Substitutions in a minibinder against tRNA-specific adenosine deaminase

The target is a tRNA-specific adenosine deaminase, an enzyme that converts adenosine to inosine in transfer RNA. Its binding site spans helices, a stretch of strand and neighboring loops, and mixes hydrophobic with charged side chains. The binder, 64 residues long, meets it with two helices and the loop between them.

Target sequence: MDLKWDRRFLALAHHISQWSKDPSTQVGCVVVGPDREIRSTGFNGLPRGIEDTVERLGTRELKYPLICHAEENAIMHAARIGVALKGCMAYVTWPPCTRCARSLIQAGVDEVVYPGPIEIPERWEEDFRISKAMFDEAGVSVREVDTREG

Starting binder sequence: QLSEDEKQIYAAAAQMLRLIQAGQNGGNEPAFDFESFKKDVMAMAADFSPEEKERFEAFLETLR

Here is the predicted structure of the unmutated complex.
């Protein structure tokens, strides 16, 4: 894999994350095919047609049941427009949780790339350990790319 | 005239625009904003020379 292209797609994913209205967490995802064609994008947000009020996004108990992750939205966007993700690479601004790891595997994604260094909060360490183990068992490559230097 | 990197980034930008115009970026999206799209795809060209960036921006304007 060409490191400059990893950085280009991670930069795009970062800019896409800025579309998120979530005041706490902004995540972006870009799914790229083998010829570097962009097949889908997503950012975290409430589902289409669900009112994304400041109250819902600012209150964990209201937000968490309603919020869709960037990876999920990228997969579902591809599903809506009829584009296959099998054999693709997912560039995500934050490491996938277990739910998104399952979805990426089932979508046929071959590789997941996220920026580093990433400090995983202690409360999420087990979740991300399981995600990495799941990707490894499924044969999905996971790469952390240093984006601090251009 | 364009380098291979330029050709690939131009193609990626066009693909991104089609995805946005399909209206399906996932979640609740704002109305289409060409300047926001331009900002997003220019991020991929951060390592371009000033001349390469100027050419790419001119290309993006043809997509408006």
């Amino acid at each position: 894999m060409d490191l400059k292209w990893d950085r280009r797609f991670l930069a795009l994913a970062h800019h896409i994350s800025q579309w998120s209205k979530d005041p706490s967490t902004q995540v972006g995802c870009v799914v790229v095919g083998p010829d570097r064609e962009i097949r889908s994008t997503g950012f975290n947000g409430l589902p289409r047609g669900i009112e994304d009020t400041v109250e819902r996004l600012g209150t964990r108990e209201l937000k968490y049941p309603l919020i869709c992750h960037a990876e999920e939205n990228a997969i579902m966007h591809a599903a809506r427009i009829g584009v296959a993700l099998k054999g693709c690479m997912a560039y995500v601004t934050w490491p996938p949780c277990t739910r998104c790891a399952r979805s990426l595997i089932q979508a046929g994604v071959d590789e997941v790339v996220y920026p580093g260094p990433i400090e995983i909060p202690e409360r999420w360490e087990e979740d991300f350990r399981i995600s990495k183990a799941m990707f490894d068992e499924a044969g999905v490559s996971v790469r952390e790319v240093d984006t601090r230097e251009g | 005239q364009l380098s291979e990197d330029e050709k690939q980034i131009y193609a990626a930008a066009a693909q991104m625009l089609r995805l946005i115009q399909a209206g399906q970026n996932g979640g609740n999206e704002p109305a289409f904003d060409f300047e926001s799209f331009k900002k997003d795809v220019m991020a991929m060209a951060a390592d371009f020379s000033p001349e390469e960036k100027e050419r790419f921006e001119a290309f993006l304007e043809t997509l408006r």

All structures and changes in binding described here are computational predictions, unconfirmed by measurement. Each mutant is made from, and compared with, the working design, which is the best one found up to that point.

The first mutant is L19->Y, in the binder's first helix, where leucine rests against target I38, R39 and S40. For this binder, the substitution is predicted to hinder binding greatly. Tyrosine leaves target S40 and reaches target I81 and V83, while binder M16 loses target T41. Its polar hydroxyl may be poorly accommodated among these hydrophobic side chains. Leucine stays.

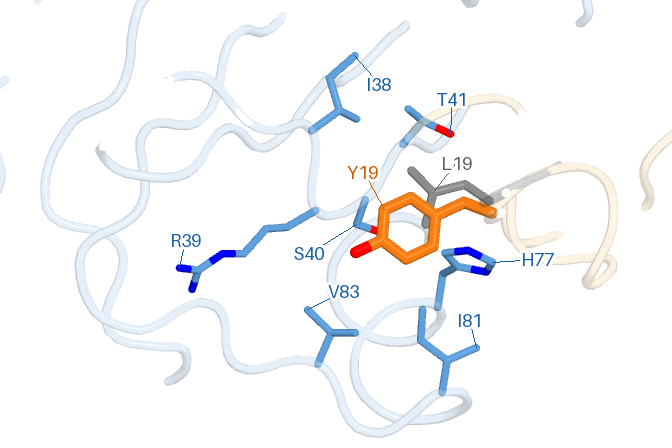
L19->Y near target I38, R39, S40, I81 and V83, with the old side chain gray, the new one orange and target residues blue. Throughout, dashed lines are the polar contacts of just the one model drawn; some don't hold up in repeat predictions, and the text doesn't count them.

A22->E alters a residue late in the same helix that has no steady contact with the target. The modelled interaction is essentially undisturbed. Glutamate finds no lasting partner either, which probably explains why its charge matters so little, and it is not adopted.

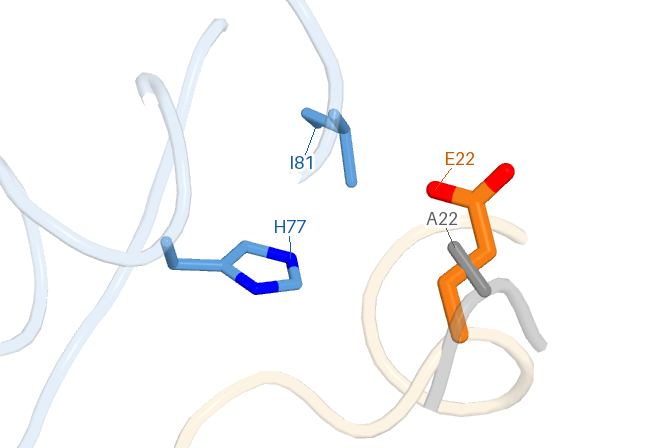
A22->E with target H77 and I81.

I9->H replaces a first-helix isoleucine that lies against target W5 and R8. The predicted effect is strongly unfavorable for binding. The mutant cannot be placed on the target with confidence, so its contacts are unknown. A polar ring is plausibly a poor replacement for a branched hydrocarbon beside tryptophan, and isoleucine is retained.

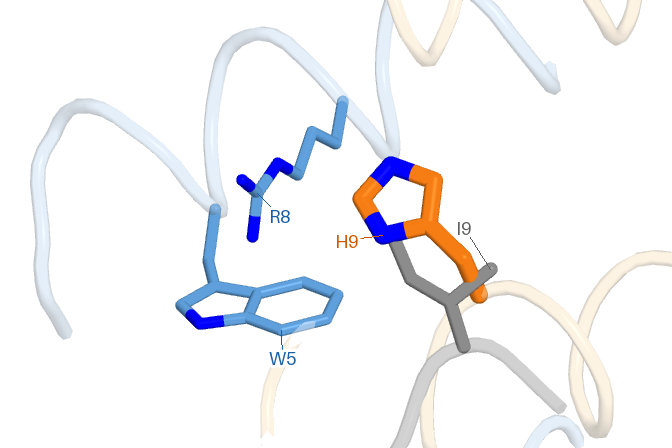
I9->H with target W5 and R8.

In Q8->E, the original first-helix glutamine touches target W5 and hydrogen-bonds to target R36. This change is expected to hinder binding. Glutamate keeps the tryptophan contact and even forms a salt bridge with the arginine, so the contacts do not explain the loss. Target R36 is flanked by D35 and E37, which may make a negative charge unwelcome. Glutamine remains.

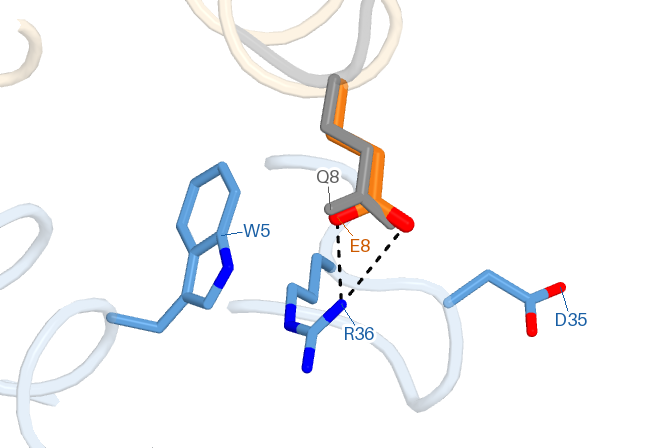
Q8->E with target W5, D35 and R36.

D5->Y changes an aspartate near the start of the first helix that forms salt bridges with target K4 and R8. The computed interaction is severely undermined, and no reliable bound arrangement emerges. Tyrosine removes the charge that complements these basic residues and adds considerable bulk, and either could contribute. The mutant is discarded.

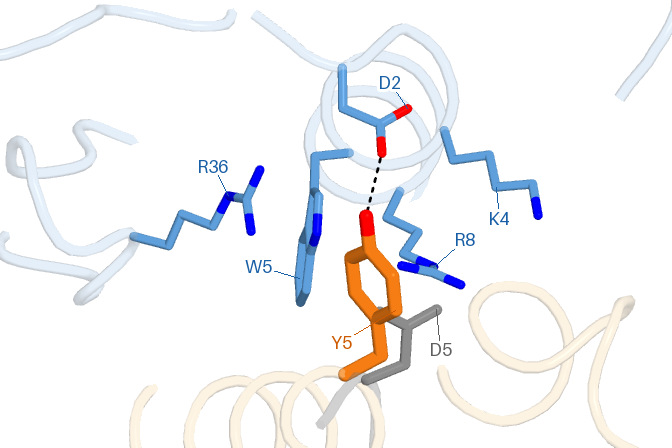
D5->Y with target K4, W5 and R8.

E29->G lies in the binder's connecting loop, where glutamate leans on target F43. The predicted effect is favorable for binding. Glycine only grazes the phenylalanine, so no added contact accounts for the gain. The likely benefit is the removal of a carboxylate from an aromatic surface, which offers little compensation for lost water. This mutant becomes the working design.

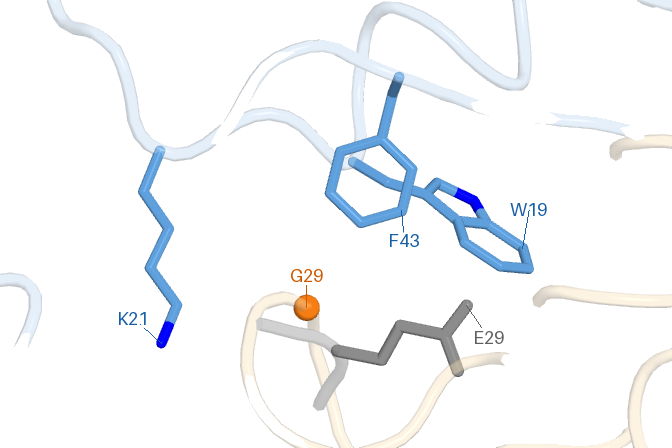
E29->G with target W19, K21 and F43.

L19->I exchanges the leucine on target I38, R39 and S40 for its isomer. For this binder, the exchange is predicted to be binding-neutral. Isoleucine keeps those contacts and hydrogen-bonds through its backbone to target H77, while binder I20 and N25 lose target W19. Similar size and hydrophobicity probably make the isomers interchangeable here, and leucine is kept.

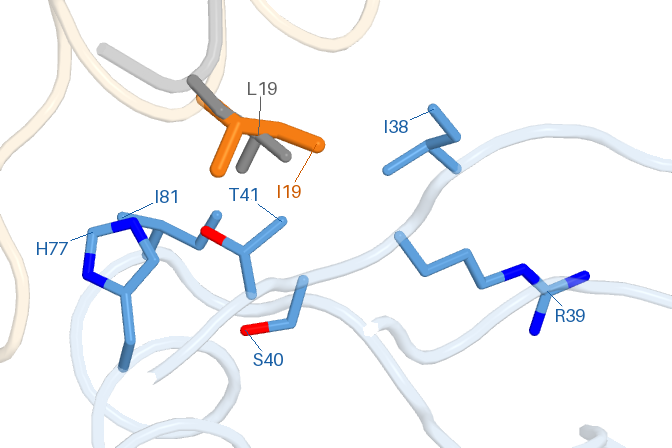
L19->I with target I38, R39, S40 and H77.

D5->S puts a small, neutral residue in place of the aspartate that pairs with target K4 and R8 and touches target W5. Due to this substitution, the modelled interaction is undermined. Serine makes only faint contact and no salt bridge, although binder D47 now pairs with target K4. Since both a small and a large neutral residue fare worse, the negative charge itself appears to matter. Aspartate stays.

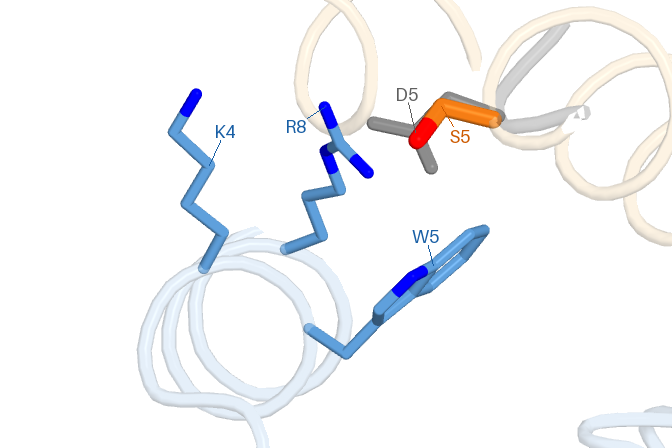
D5->S with target K4, W5 and R8.

A22->S/D40->A changes both helices. Binder A22 has no steady partner, whereas D40, in the second helix, touches and hydrogen-bonds to target H15 and W19. The computed effect of the pair is favorable for binding. S22 gains a hydrogen bond to target H77, and A40 gives up the aspartate's hydrogen bonds but still touches target H15. The gain could come from the new bond, from removing a charge beside aromatic rings, or from both. Both substitutions enter the working design.

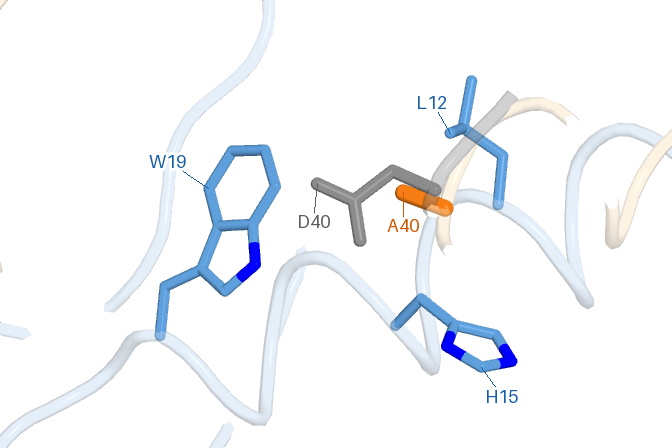
D40->A with target L12, H15 and W19.

A12->L/P30->A replaces a first-helix alanine touching target I38 and a loop proline touching target W19. Together they are predicted to be binding-neutral. L12 of the binder spreads across target W5, F9, E37 and I38, while A30 merely brushes target K21 and binder D5 loses target W5. Gains and losses may cancel, or the extra packing may be worth little. Neither change is kept.

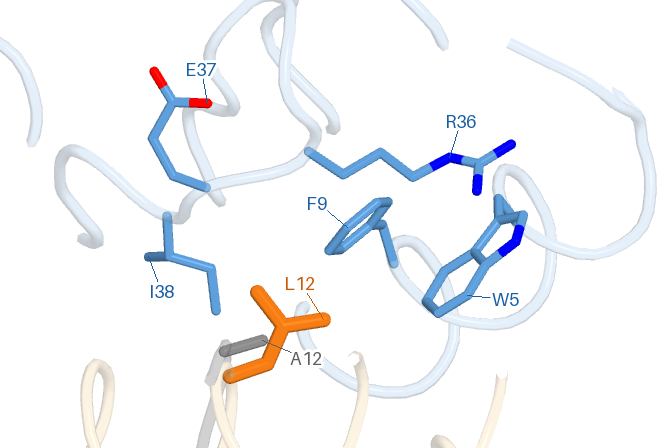
A12->L with target W5, F9, E37 and I38.

K39->E reverses the charge of a second-helix lysine lying against target H15. The predicted interaction is undisturbed. Glutamate scarcely reaches the histidine, suggesting a peripheral position where neither the contact nor the sign of the charge counts for much. Lysine remains.

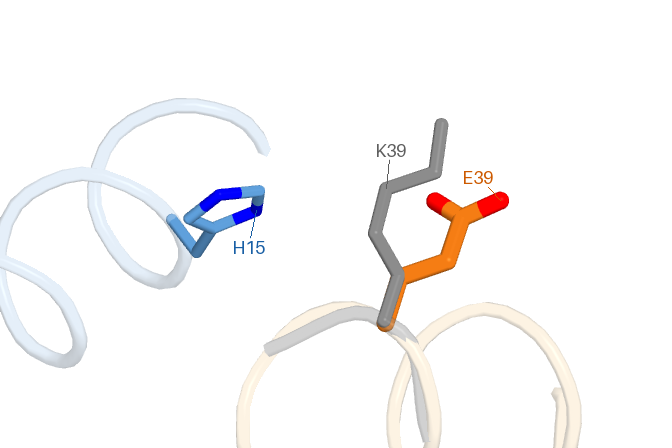
K39->E with target H15.

Q8->I/L19->F alters the glutamine that touches target W5 and bonds to target R36, along with the leucine on target I38, R39 and S40. The expected effect on binding is neutral. I8 lies against target W5 and R36 without the hydrogen bond, and F19 trades target S40 for I81, much as tyrosine did. This hints that tyrosine's hydroxyl was more troublesome than its ring, although the accompanying substitution and the changed working design cloud the comparison. The pair is not adopted.

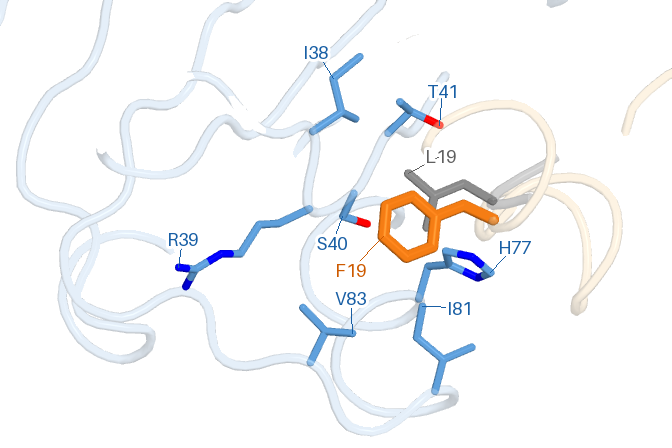
L19->F with target I38, R39, S40 and I81.

G29->A adds a methyl group to the loop glycine, which lightly touches target W19, K21 and F43. For this binder, the addition is computed to be binding-neutral. Alanine settles against target F43, while binder P30 loses target W19. The earlier gain at this position therefore probably reflects the loss of glutamate more than any special flexibility of glycine. Glycine is retained.

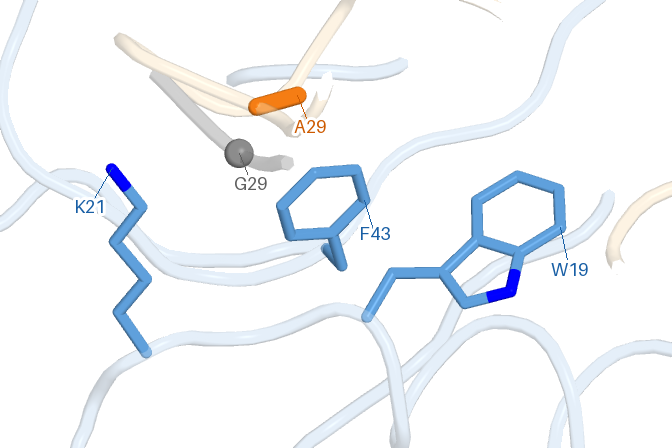
G29->A with target W19, K21 and F43.

I9->Y returns to the isoleucine against target W5 and R8. Due to this change, the modelled interaction is greatly undermined. Tyrosine keeps the tryptophan but loses the arginine, and in the second helix binder K39 and A43 lose target H15 and A11, respectively. Taken with the histidine mutant, this suggests that a rigid, polar ring fits badly here and can disturb the seating of both helices. Isoleucine stays.

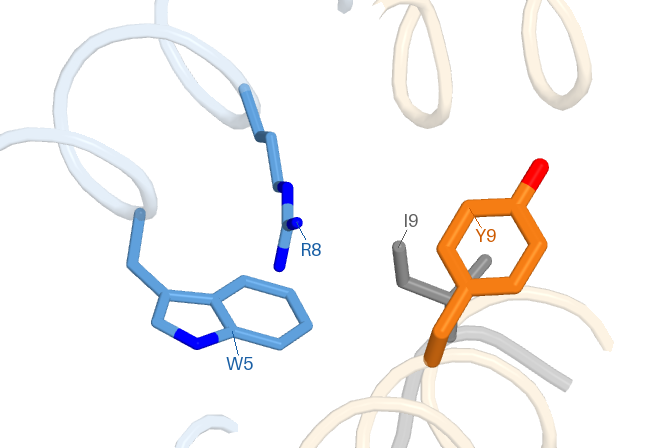
I9->Y with target W5 and R8.

Q15->Y/P30->H replaces a first-helix glutamine, which touches target E37 and hydrogen-bonds to the backbone of target I38, and the proline on target W19. The predicted effect is unfavorable for binding. Y15 keeps the glutamate contact but not the hydrogen bond, and H30 touches target W19 and F43. Binder S22 also loses its bond to target H77, and M16 shifts from target T41 to I38. These rearrangements may be responsible, but neither substitution can be singled out. Both are dropped.

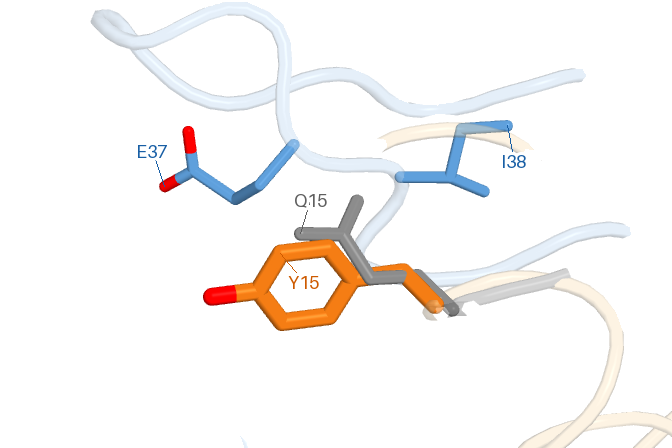
Q15->Y with target E37 and I38.

A12->N places an amide where alanine touches target I38. For this binder, the substitution is predicted to help binding. Asparagine preserves that contact and hydrogen-bonds to the backbone of target R36 and I38. Binder Q8 now also bonds to the backbone of target R36, while Q15 loses its bond to target I38. A short amide seems well suited to these exposed main-chain groups, with which alanine and leucine side chains cannot hydrogen-bond. The mutant becomes the working design.

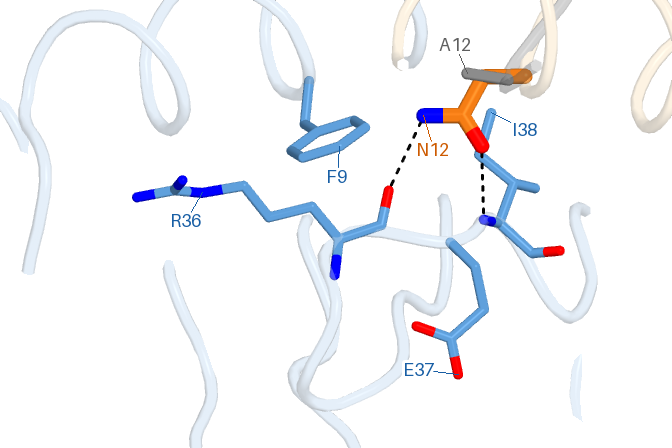
A12->N with target R36, E37 and I38.

Q8->T shortens the glutamine, which now touches target W5 and R36 and bonds to the latter's backbone. The computed interaction is undisturbed. Threonine retains only the tryptophan contact, so the hydrogen bond appears dispensable. Among the residues tried here, only the negatively charged one brings a predicted loss. Glutamine is kept.

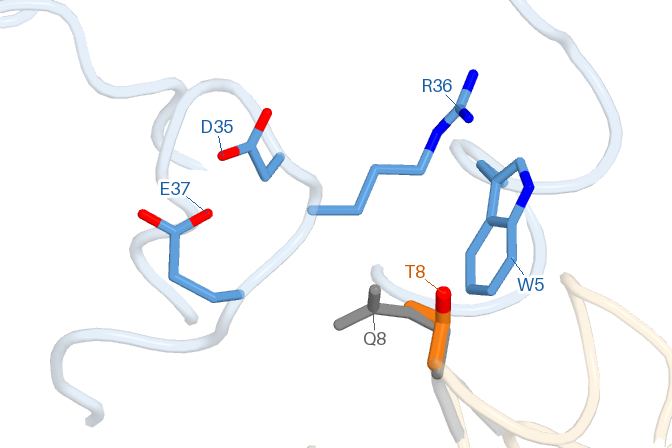
Q8->T with target W5 and R36.

P30->A, this time alone, replaces the loop proline lying on target W19. The predicted effect is neutral for binding. Alanine still touches the tryptophan and adds a backbone-to-backbone hydrogen bond with it, which may offset the loss of proline's rigidity. The working design keeps proline.

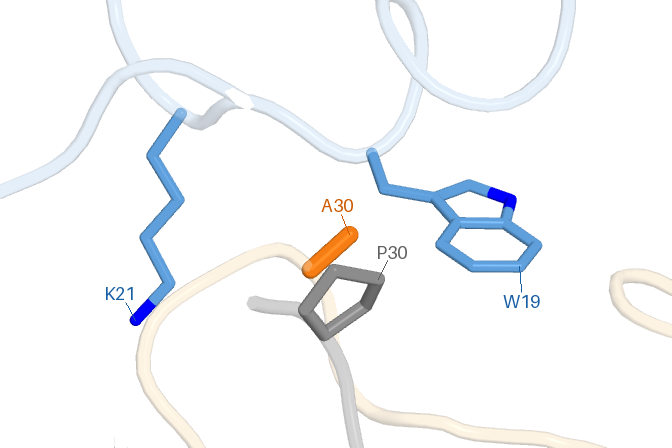
P30->A with target W19 and K21.

N25->M changes a loop asparagine that touches target F43 and N73 and hydrogen-bonds to the backbone of target F43. This substitution is expected to be binding-neutral. Methionine lies against target I16, W19, T41 and F43, and bonds to the phenylalanine's backbone through its own. Hydrophobic packing apparently replaces the polar side-chain contacts at about equal value, and asparagine remains.

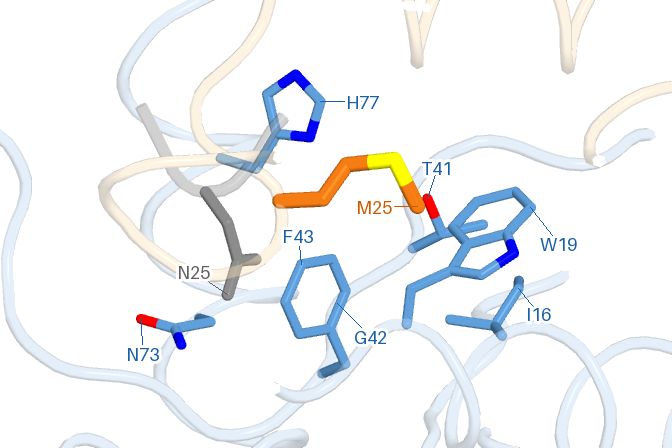
N25->M with target I16, W19, T41 and F43.

The best design overall carries A12->N/A22->S/E29->G/D40->A. It is predicted to bind far better than the starting design, and its interface is modelled with confidence.

Final binder sequence: QLSEDEKQIYANAAQMLRLIQSGQNGGNGPAFDFESFKKAVMAMAADFSPEEKERFEAFLETLR

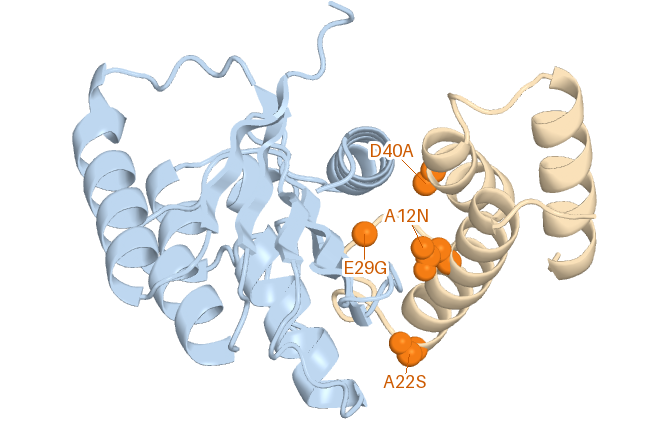
The final complex, with the target pale blue, the binder pale orange and the side chains that differ from the start as orange spheres.

The predictions favor a binder that meets target K4, W5 and R8 with an acidic residue at position 5 and a branched hydrophobic one at position 9. Along target R36 to S40, they favor asparagine at binder position 12, to hydrogen-bond with the backbone, and a hydrocarbon side chain such as leucine or isoleucine at position 19. Beside target F43, they favor glycine or alanine at position 29. Serine at 22, facing target H77, and alanine at 40, near target H15 and W19, are favored as a pair. Binder M16, I20 and M44 supply further hydrophobic contacts and D47 pairs with target R8, but these positions are untested.

The predictions disfavor losing the charge at binder position 5, histidine or tyrosine at 9, tyrosine at 19, glutamate at 8 or 29, and tyrosine at 15 combined with histidine at 30. They tolerate the uncharged alternatives tried at 8, methionine at 25, alanine at 30 and charge reversal at 39. Throughout, matching a side chain's charge and shape to its surroundings appears to count for more than simply enlarging its contact with the target.